# Fitting a minibinder to a helix and strand edge of flavodoxin

This site on Metamycoplasma arthritidis flavodoxin mixes hydrophobic side chains, carboxylates and exposed strand backbone. A binder has to cover the greasy parts while compensating any polar groups it strips of water.

Target sequence: MNLMMNKALVVYFSATGLTRKVAEEIVKTTGAQLEEIVPLEKYSDDDLTWTNPNSRASIEHKNPQMRPKIQLPLVNLDDYEIIYLGFPIWWGIAPAVVFSFLEMFNLANKKFMVFCTSGSSNALSAVADLNEKYPQANWISAMRFGYGFTNRHIKQWIEDNLK

Starting 83-residue minibinder: MRRPVAEMTPAERERLADALISEIAAAKNPARALRRILRKPEFQDLLAAMFSDPNGGVNFRRLARLIRAARSGSGPFRLRRFR

Here is the predicted structure of the unmutated complex.
Amino acid sequence: MNLMMNKALVVYFSATGLTRKVAEEIVKTTGAQLEEIVPLEKYSDDDLTWTNPNSRASIEHKNPQMRPKIQLPLVNLDDYEIIYLGFPIWWGIAPAVVFSFLEMFNLANKKFMVFCTSGSSNALSAVADLNEKYPQANWISAMRFGYGFTNRHIKQWIEDNLK
Amino acid sequence: MRRPVAEMTPAERERLADALISEIAAAKNPARALRRILRKPEFQDLLAAMFSDPNGGVNFRRLARLIRAARSGSGPFRLRRFR
């Protein structure tokens, strides 16, 4: 083993599949267990239309207290030392379903590595928002991945932050 | 007229980063102040670049520690003292 292999979980939400691909590559790299955040109501293409202010994704963003329903998680975060938390960046932050997931658990001192997907958005805004909402958690690092991501970048990111 | 960050020298960018971190550290709620500052894409890019490792990961833990140091320190904050 060339990376820290303490008990680790990869948990992610993916609307279009890119975040899932990054999550799967992190699992291959770390041997972590994998958990998907599954919205109870799936997002349709119309729900994801960013330019429509009445789309579901737009409404969820405009109502910062909204916690969309998700399927009950199959994991307990207490069982894991390191959490890799993944999501597409929506308006500079995580989608609200990620907050629905996190609020089911005690996050005090839990270590988080954040992986975000976006063509251009910066990961710092997303992790800064998570830190404001959940300051009791230990937000270590955040990295943005696009379609050109490589396994080497994932390995280096993990080594730089979890040695 | 405000000058774009992209046109600044490295020294000018460092002075701007000093000022931004000082503003965040002086706020009643630093986490909220950081989010407010980051609403401007050029400030987001500046701070991300200063706290990124070579592979593009943003070392948030280092940024958070630096803000705490700026809150507790005496005298003007200077980023270079923490390199």

Every structure and outcome here is computed, and none is measured. Each variant is built on the best design so far, the incumbent, and all mutated positions belong to the binder.

## Variant 1

We begin with V58→F, F60→L and L66→R. Loop residue V58 touches target L124 and hydrogen-bonds through its backbone to target S141 and A142. In helix 4, F60 nestles among target L124, V127, A128, N131 and W139, while L66 has no steady contact.

The changes seem to hurt predicted binding badly. No reliable pose emerges; leucine may underfill the phenylalanine's site, though either companion could be responsible.

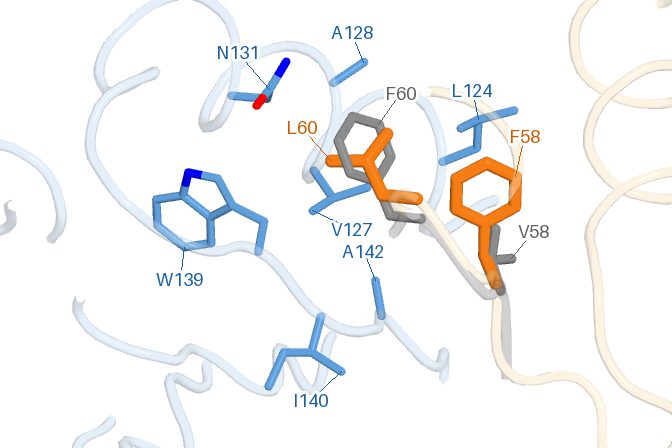
F60→L and V58→F near target L124, V127 and W139, with old side chains gray, new ones orange and target residues blue. These views use one predicted model apiece and draw its polar contacts as dashes; some don't hold up in repeat predictions, and the text doesn't count them.

## Variant 2

Next come Q44→H, G57→A and A64→Q. Q44 in helix 3 rests against target N122, loop residue G57 grazes target S141–M143 and W157, and A64 in helix 4 has no steady partner.

With these mutations, the complex is predicted to form more readily, and this becomes the incumbent. H44 still meets target N122, Q64 brushes target N131, and A57 settles against target M143 and W157. Binder A48 and N55 lose their packing against target L124 and Q156, respectively. The new methyl plausibly buries hydrophobic surface, but its effect is not isolated.

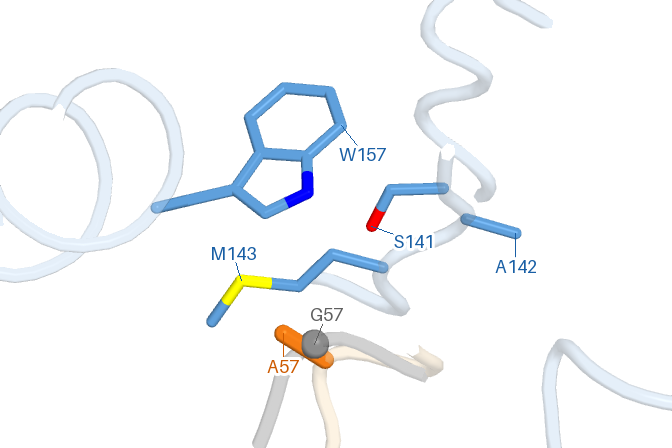
G57→A beside target M143 and W157.

## Variant 3

This variant combines L47→K in helix 3 with D53→V and N59→L in the loop. L47 skims target L124, D53 lies near the like-charged target D160, and N59 grazes target I140 and N161.

Predicted affinity drops sharply. The binder's placement becomes uncertain, and any relief of charge repulsion is apparently outweighed.

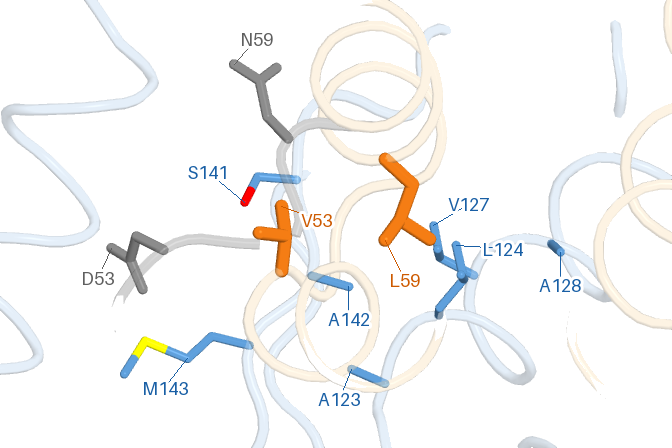
D53→V and N59→L, overlaid on the incumbent's pose, with target L124 and S141–M143.

## Variant 4

Here we have R35→M, A57→D and V58→M. R35 in helix 2 lies against target A128 and forms salt bridges with target D129 and E132. A57 contacts target M143 and W157; V58 contacts target A123 and L124.

Compared with the incumbent, these produce much looser predicted binding, without a dependable pose. Removing salt bridges and pressing a carboxylate against hydrophobic residues could both be costly.

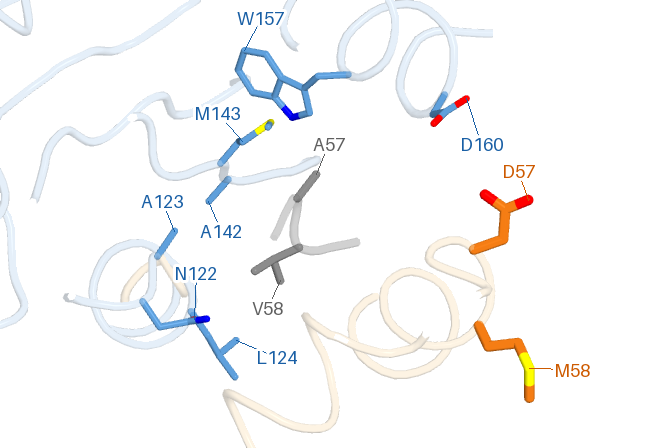
A57→D and V58→M, overlaid on the incumbent's pose, with target L124, M143 and W157.

## Variant 5

The mutations are G56→R, F60→H and R61→F. Loop residue G56 skims target A142–R144, and F60 occupies its largely hydrophobic site. R61 in helix 4 hydrogen-bonds to the backbones of target I140 and N161.

The set seems very damaging in the prediction, which cannot settle on an arrangement. Histidine may match the site's shape and polarity less well than phenylalanine.

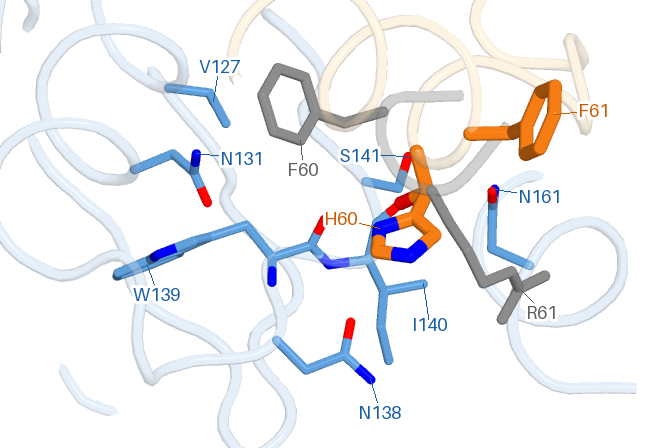
F60→H and R61→F near target W139, I140 and N161.

## Variant 6

Now take R32→M, L38→F and A57→V. In helix 2, R32 pairs with target E132 and L38 touches target L124. A57 faces target M143 and W157.

If the binder takes these on, its complex is expected to form far less readily. No trustworthy pose results; a lost charge pair or crowding could explain it.

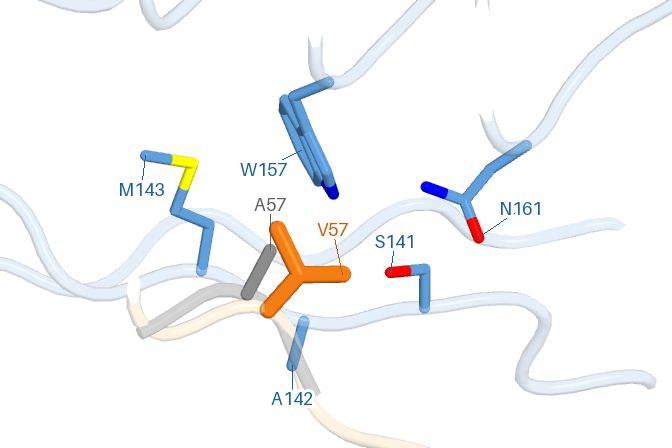
A57→V beside target M143 and W157.

## Variant 7

R32→K and R35→K replace the arginines that engage target D129 and E132, while G56→M alters the loop beside target M143.

Computed affinity is well down, with no settled pose. Lysine keeps the charge but lacks arginine's reach and forked hydrogen bonding, which may matter, as may losing glycine's flexibility.

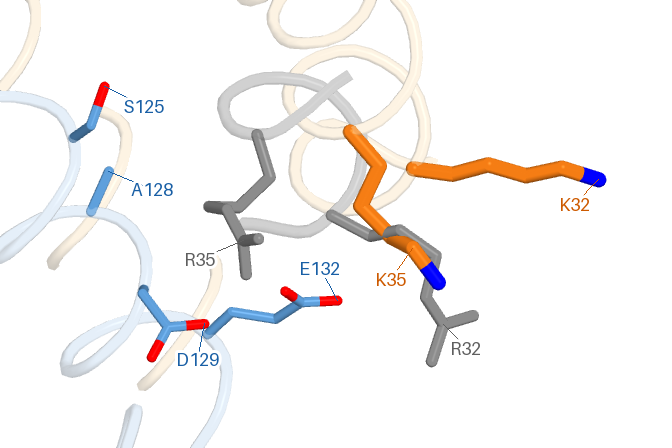
R35→K and R32→K, overlaid on the incumbent's pose, with target D129 and E132.

## Variant 8

L38→Y, L47→Y and A48→G surround target L124, which L38 contacts firmly and the other two only lightly.

Relative to the incumbent, modelled binding is far looser and the pose unresolved. Two tyrosines may crowd the site, and glycine may destabilize helix 3.

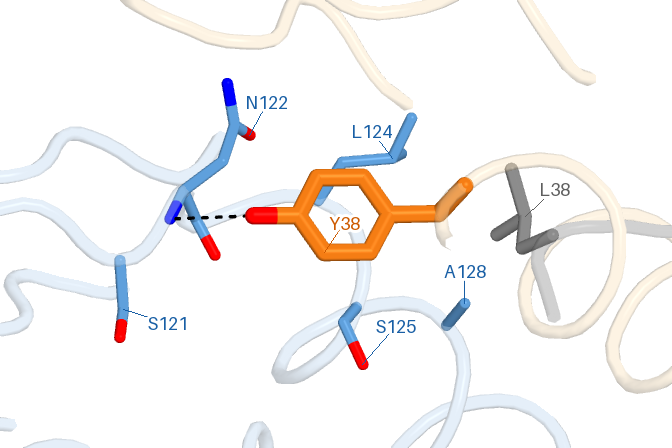
L38→Y near target L124 and S125.

## Variant 9

This set is H44→N, D45→E and N55→S. H44 rests on target N122, neighbouring D45 has no steady contact, and loop residue N55 grazes target M143 and H153.

The changes seem to do little to predicted binding, so the incumbent stays. N44 hydrogen-bonds to target N122 and S125, E45 remains unengaged, and S55 brushes target M143. The new hydrogen bonds may merely replace bonds to water.

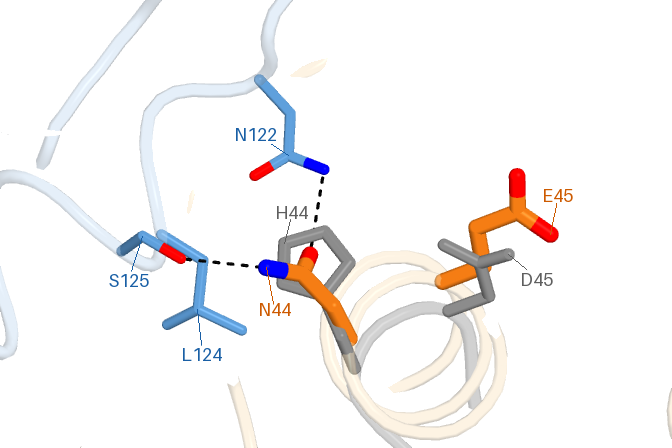
H44→N and D45→E with target N122 and S125.

## Variant 10

R32→Q, R35→K and L38→M all lie in helix 2, where the arginines meet the target's carboxylates and the leucine meets target L124.

So mutated, the binder is predicted to form its complex much less readily and cannot be placed reliably. Weaker charge pairing is a plausible contributor.

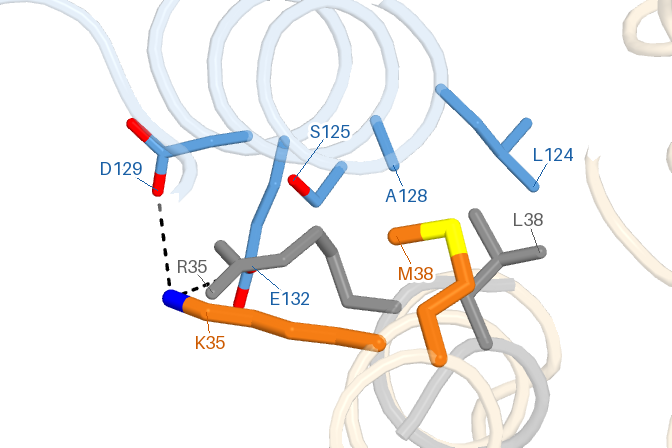
R35→K and L38→M near target L124, D129 and E132.

## Variant 11

Next are G56→W, A57→L and F60→I. G56 and A57 lie beside target M143, while F60 reaches target V127 and W139.

Predicted affinity falls steeply, leaving no credible pose. The loop may lack room for larger residues, and isoleucine cannot reproduce a flat ring.

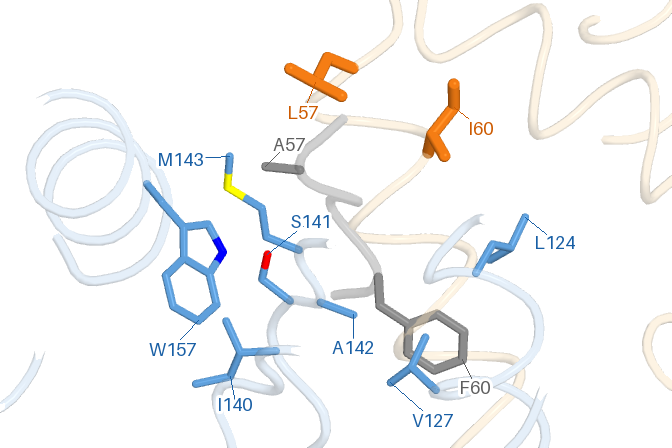
F60→I and A57→L, overlaid on the incumbent's pose, with target V127, M143 and W157.

## Variant 12

The variant carries A31→K, L38→A and F60→Y. A31 in helix 2 touches target E132; L38 and F60 share target L124.

Against the incumbent, this yields much weaker computed binding and no clear arrangement. Alanine may leave a gap, and the tyrosine hydroxyl may lack room or a partner.

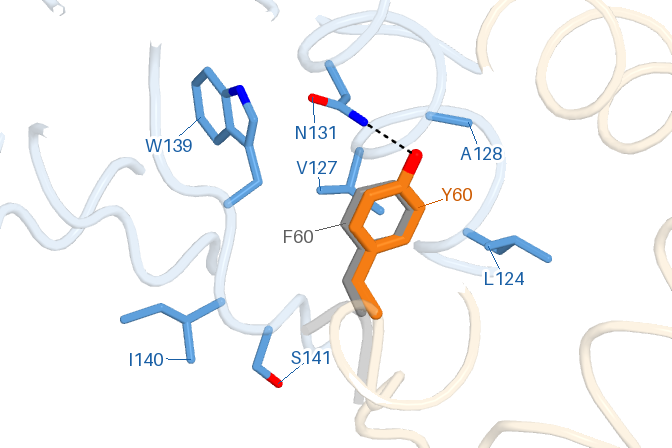
F60→Y among target V127, N131 and W139.

## Variant 13

Here the mutations are K28→P, A48→F and R61→A. Loop residue K28 has no steady contact, and A48 in helix 3 grazes target N122 and L124. R61 lies against target I140 and bonds to its backbone and that of target N161.

The changes seem to help predicted binding, giving a new incumbent. F48 presses against target N122 and L124, and binder H44 trades packing for a hydrogen bond to target N122. A61 keeps both interactions with target I140 but loses target N161. Extra hydrophobic burial is a likely explanation, although proline might also stiffen its loop.

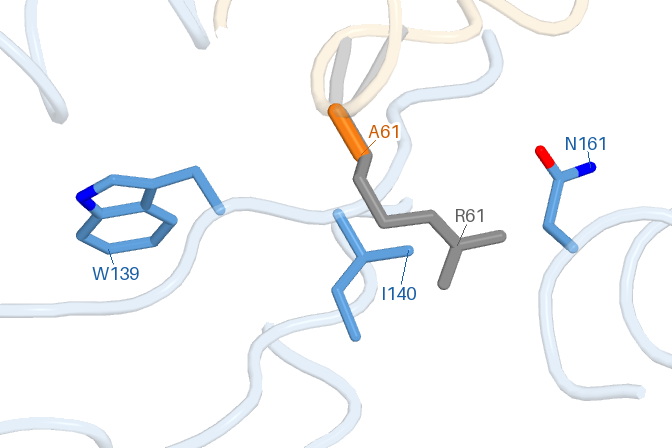
R61→A beside target W139, I140 and N161.

## Variant 14

We turn to A27→G in a loop, R35→I, and R71→A in helix 4. Only R35 has steady contacts, bridging target D129 and E132 while lying near the like-charged target K133.

With these substitutions, the complex is expected to form far less readily. There is no reliable pose, but I suspect the missing salt bridges.

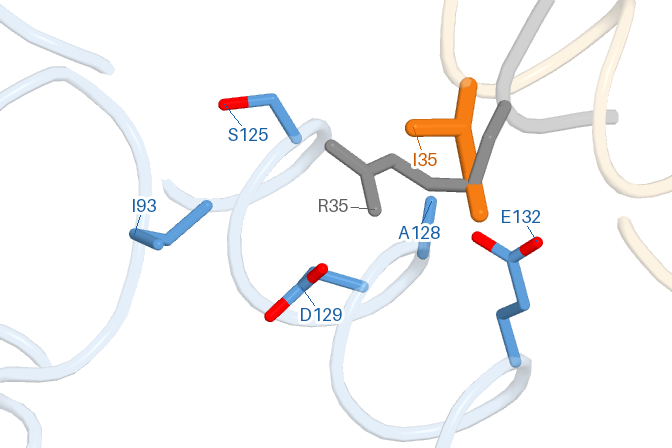
R35→I near target A128, D129 and E132.

## Variant 15

R35→I, again replacing the partner of target D129 and E132, now accompanies L66→V and the loop mutation G75→R, both at positions without steady contacts.

Modelled affinity is again far down. I35 touches target A128, D129 and E132 without salt bridges, while V66 and R75 stay unengaged. This suggests that packing alone is insufficient, though effects on the fold remain possible.

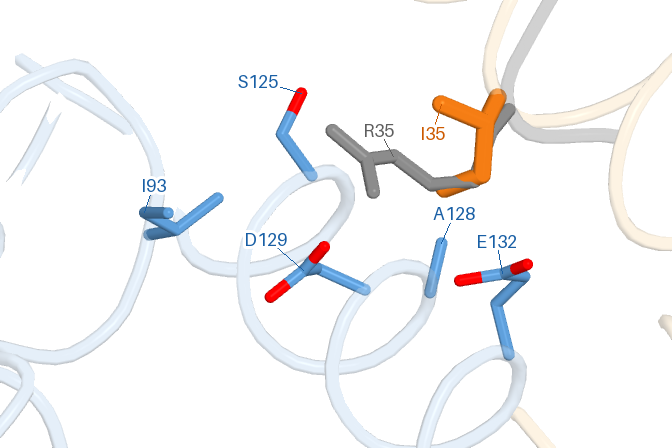
R35→I with target S125, A128, D129 and E132.

## Variant 16

R35→D, F60→W and A61→W alter the residues facing the target's acidic pair, hydrophobic site and I140, respectively.

Compared with the incumbent, they produce far looser predicted binding, with placement uncertain. Aspartate probably repels the carboxylates, and the tryptophans may be too large.

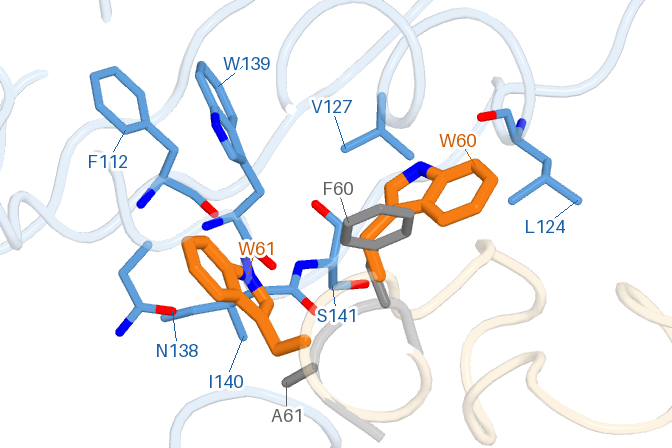
F60→W and A61→W, overlaid on the incumbent's pose, with target V127, W139 and I140.

## Variant 17

R32→N and R35→E replace both salt-bridging arginines, and L47→V changes a light contact with target L124.

The combination seems to hurt predicted binding severely, and no pose is convincing. Facing target D129 and E132 with another acid probably turns attraction into repulsion.

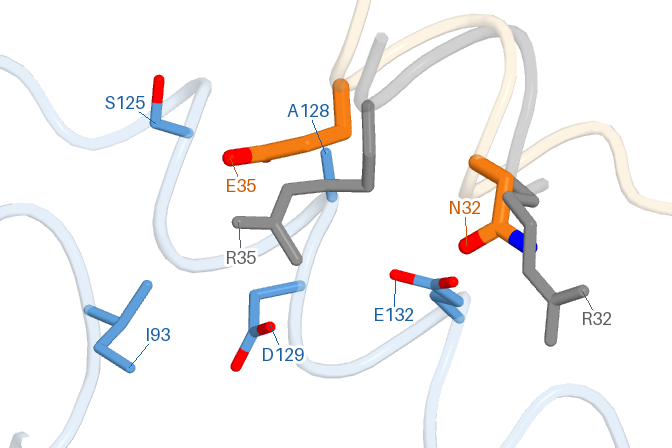
R35→E and R32→N, overlaid on the incumbent's pose, with target D129 and E132.

## Variant 18

R35→A, L47→N and F48→V change the partner of target D129 and E132 and two residues beside target L124.

Given these mutations, the complex is predicted to form much less readily. Without a dependable pose, I can only infer losses of charge pairing and hydrophobic cover.

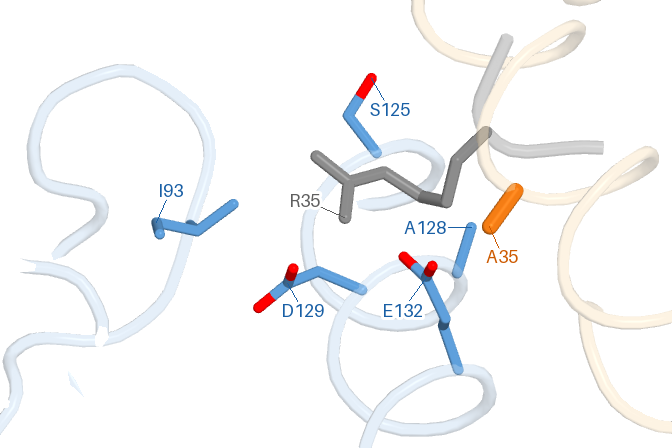
R35→A, overlaid on the incumbent's pose, with target A128, D129 and E132.

## What this target wants

The best design is variant 13, predicted to bind far better than the start, with a confidently modelled interface. It carries K28→P, Q44→H, A48→F, G57→A, R61→A and A64→Q.

Final sequence: MRRPVAEMTPAERERLADALISEIAAAPNPARALRRILRKPEFHDLLFAMFSDPNGAVNFARLQRLIRAARSGSGPFRLRRFR

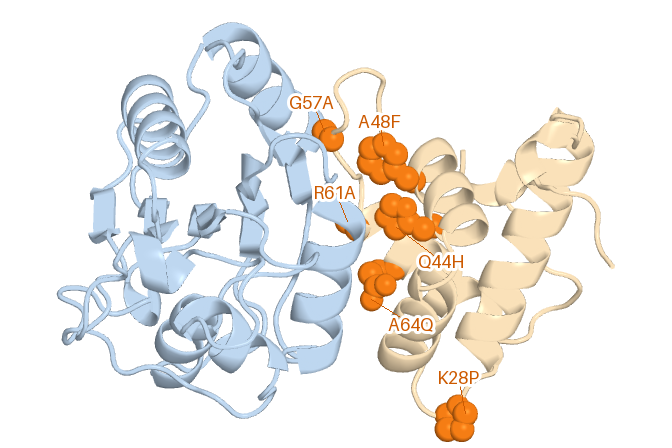
The final complex, with the target pale blue, the binder pale orange and side chains that differ from the start as orange spheres.

Mutations always come in threes here, so individual preferences are inferences. The predictions favor surrounding target L124 with hydrophobic binder residues L38, F48, V58 and F60, with F60 also reaching target V127 and W139. Alongside, they favor arginines: binder R35 bridging target D129 and E132, and binder R32 sharing the latter.

Binder positions 58 and 61 pair their backbones with target A142 and I140, and alanine suffices at 61. Alanine also suits binder position 57, against target M143, while position 44 accommodates histidine or asparagine near target N122.

The predictions disfavor every variant that replaces binder R32, R35, L38, L47, V58 or F60, even conservatively, or puts larger residues at G56 or A57. They favor a compact loop along the target's strand, closely fitted hydrophobic side chains around its leucine, and arginines facing its acids.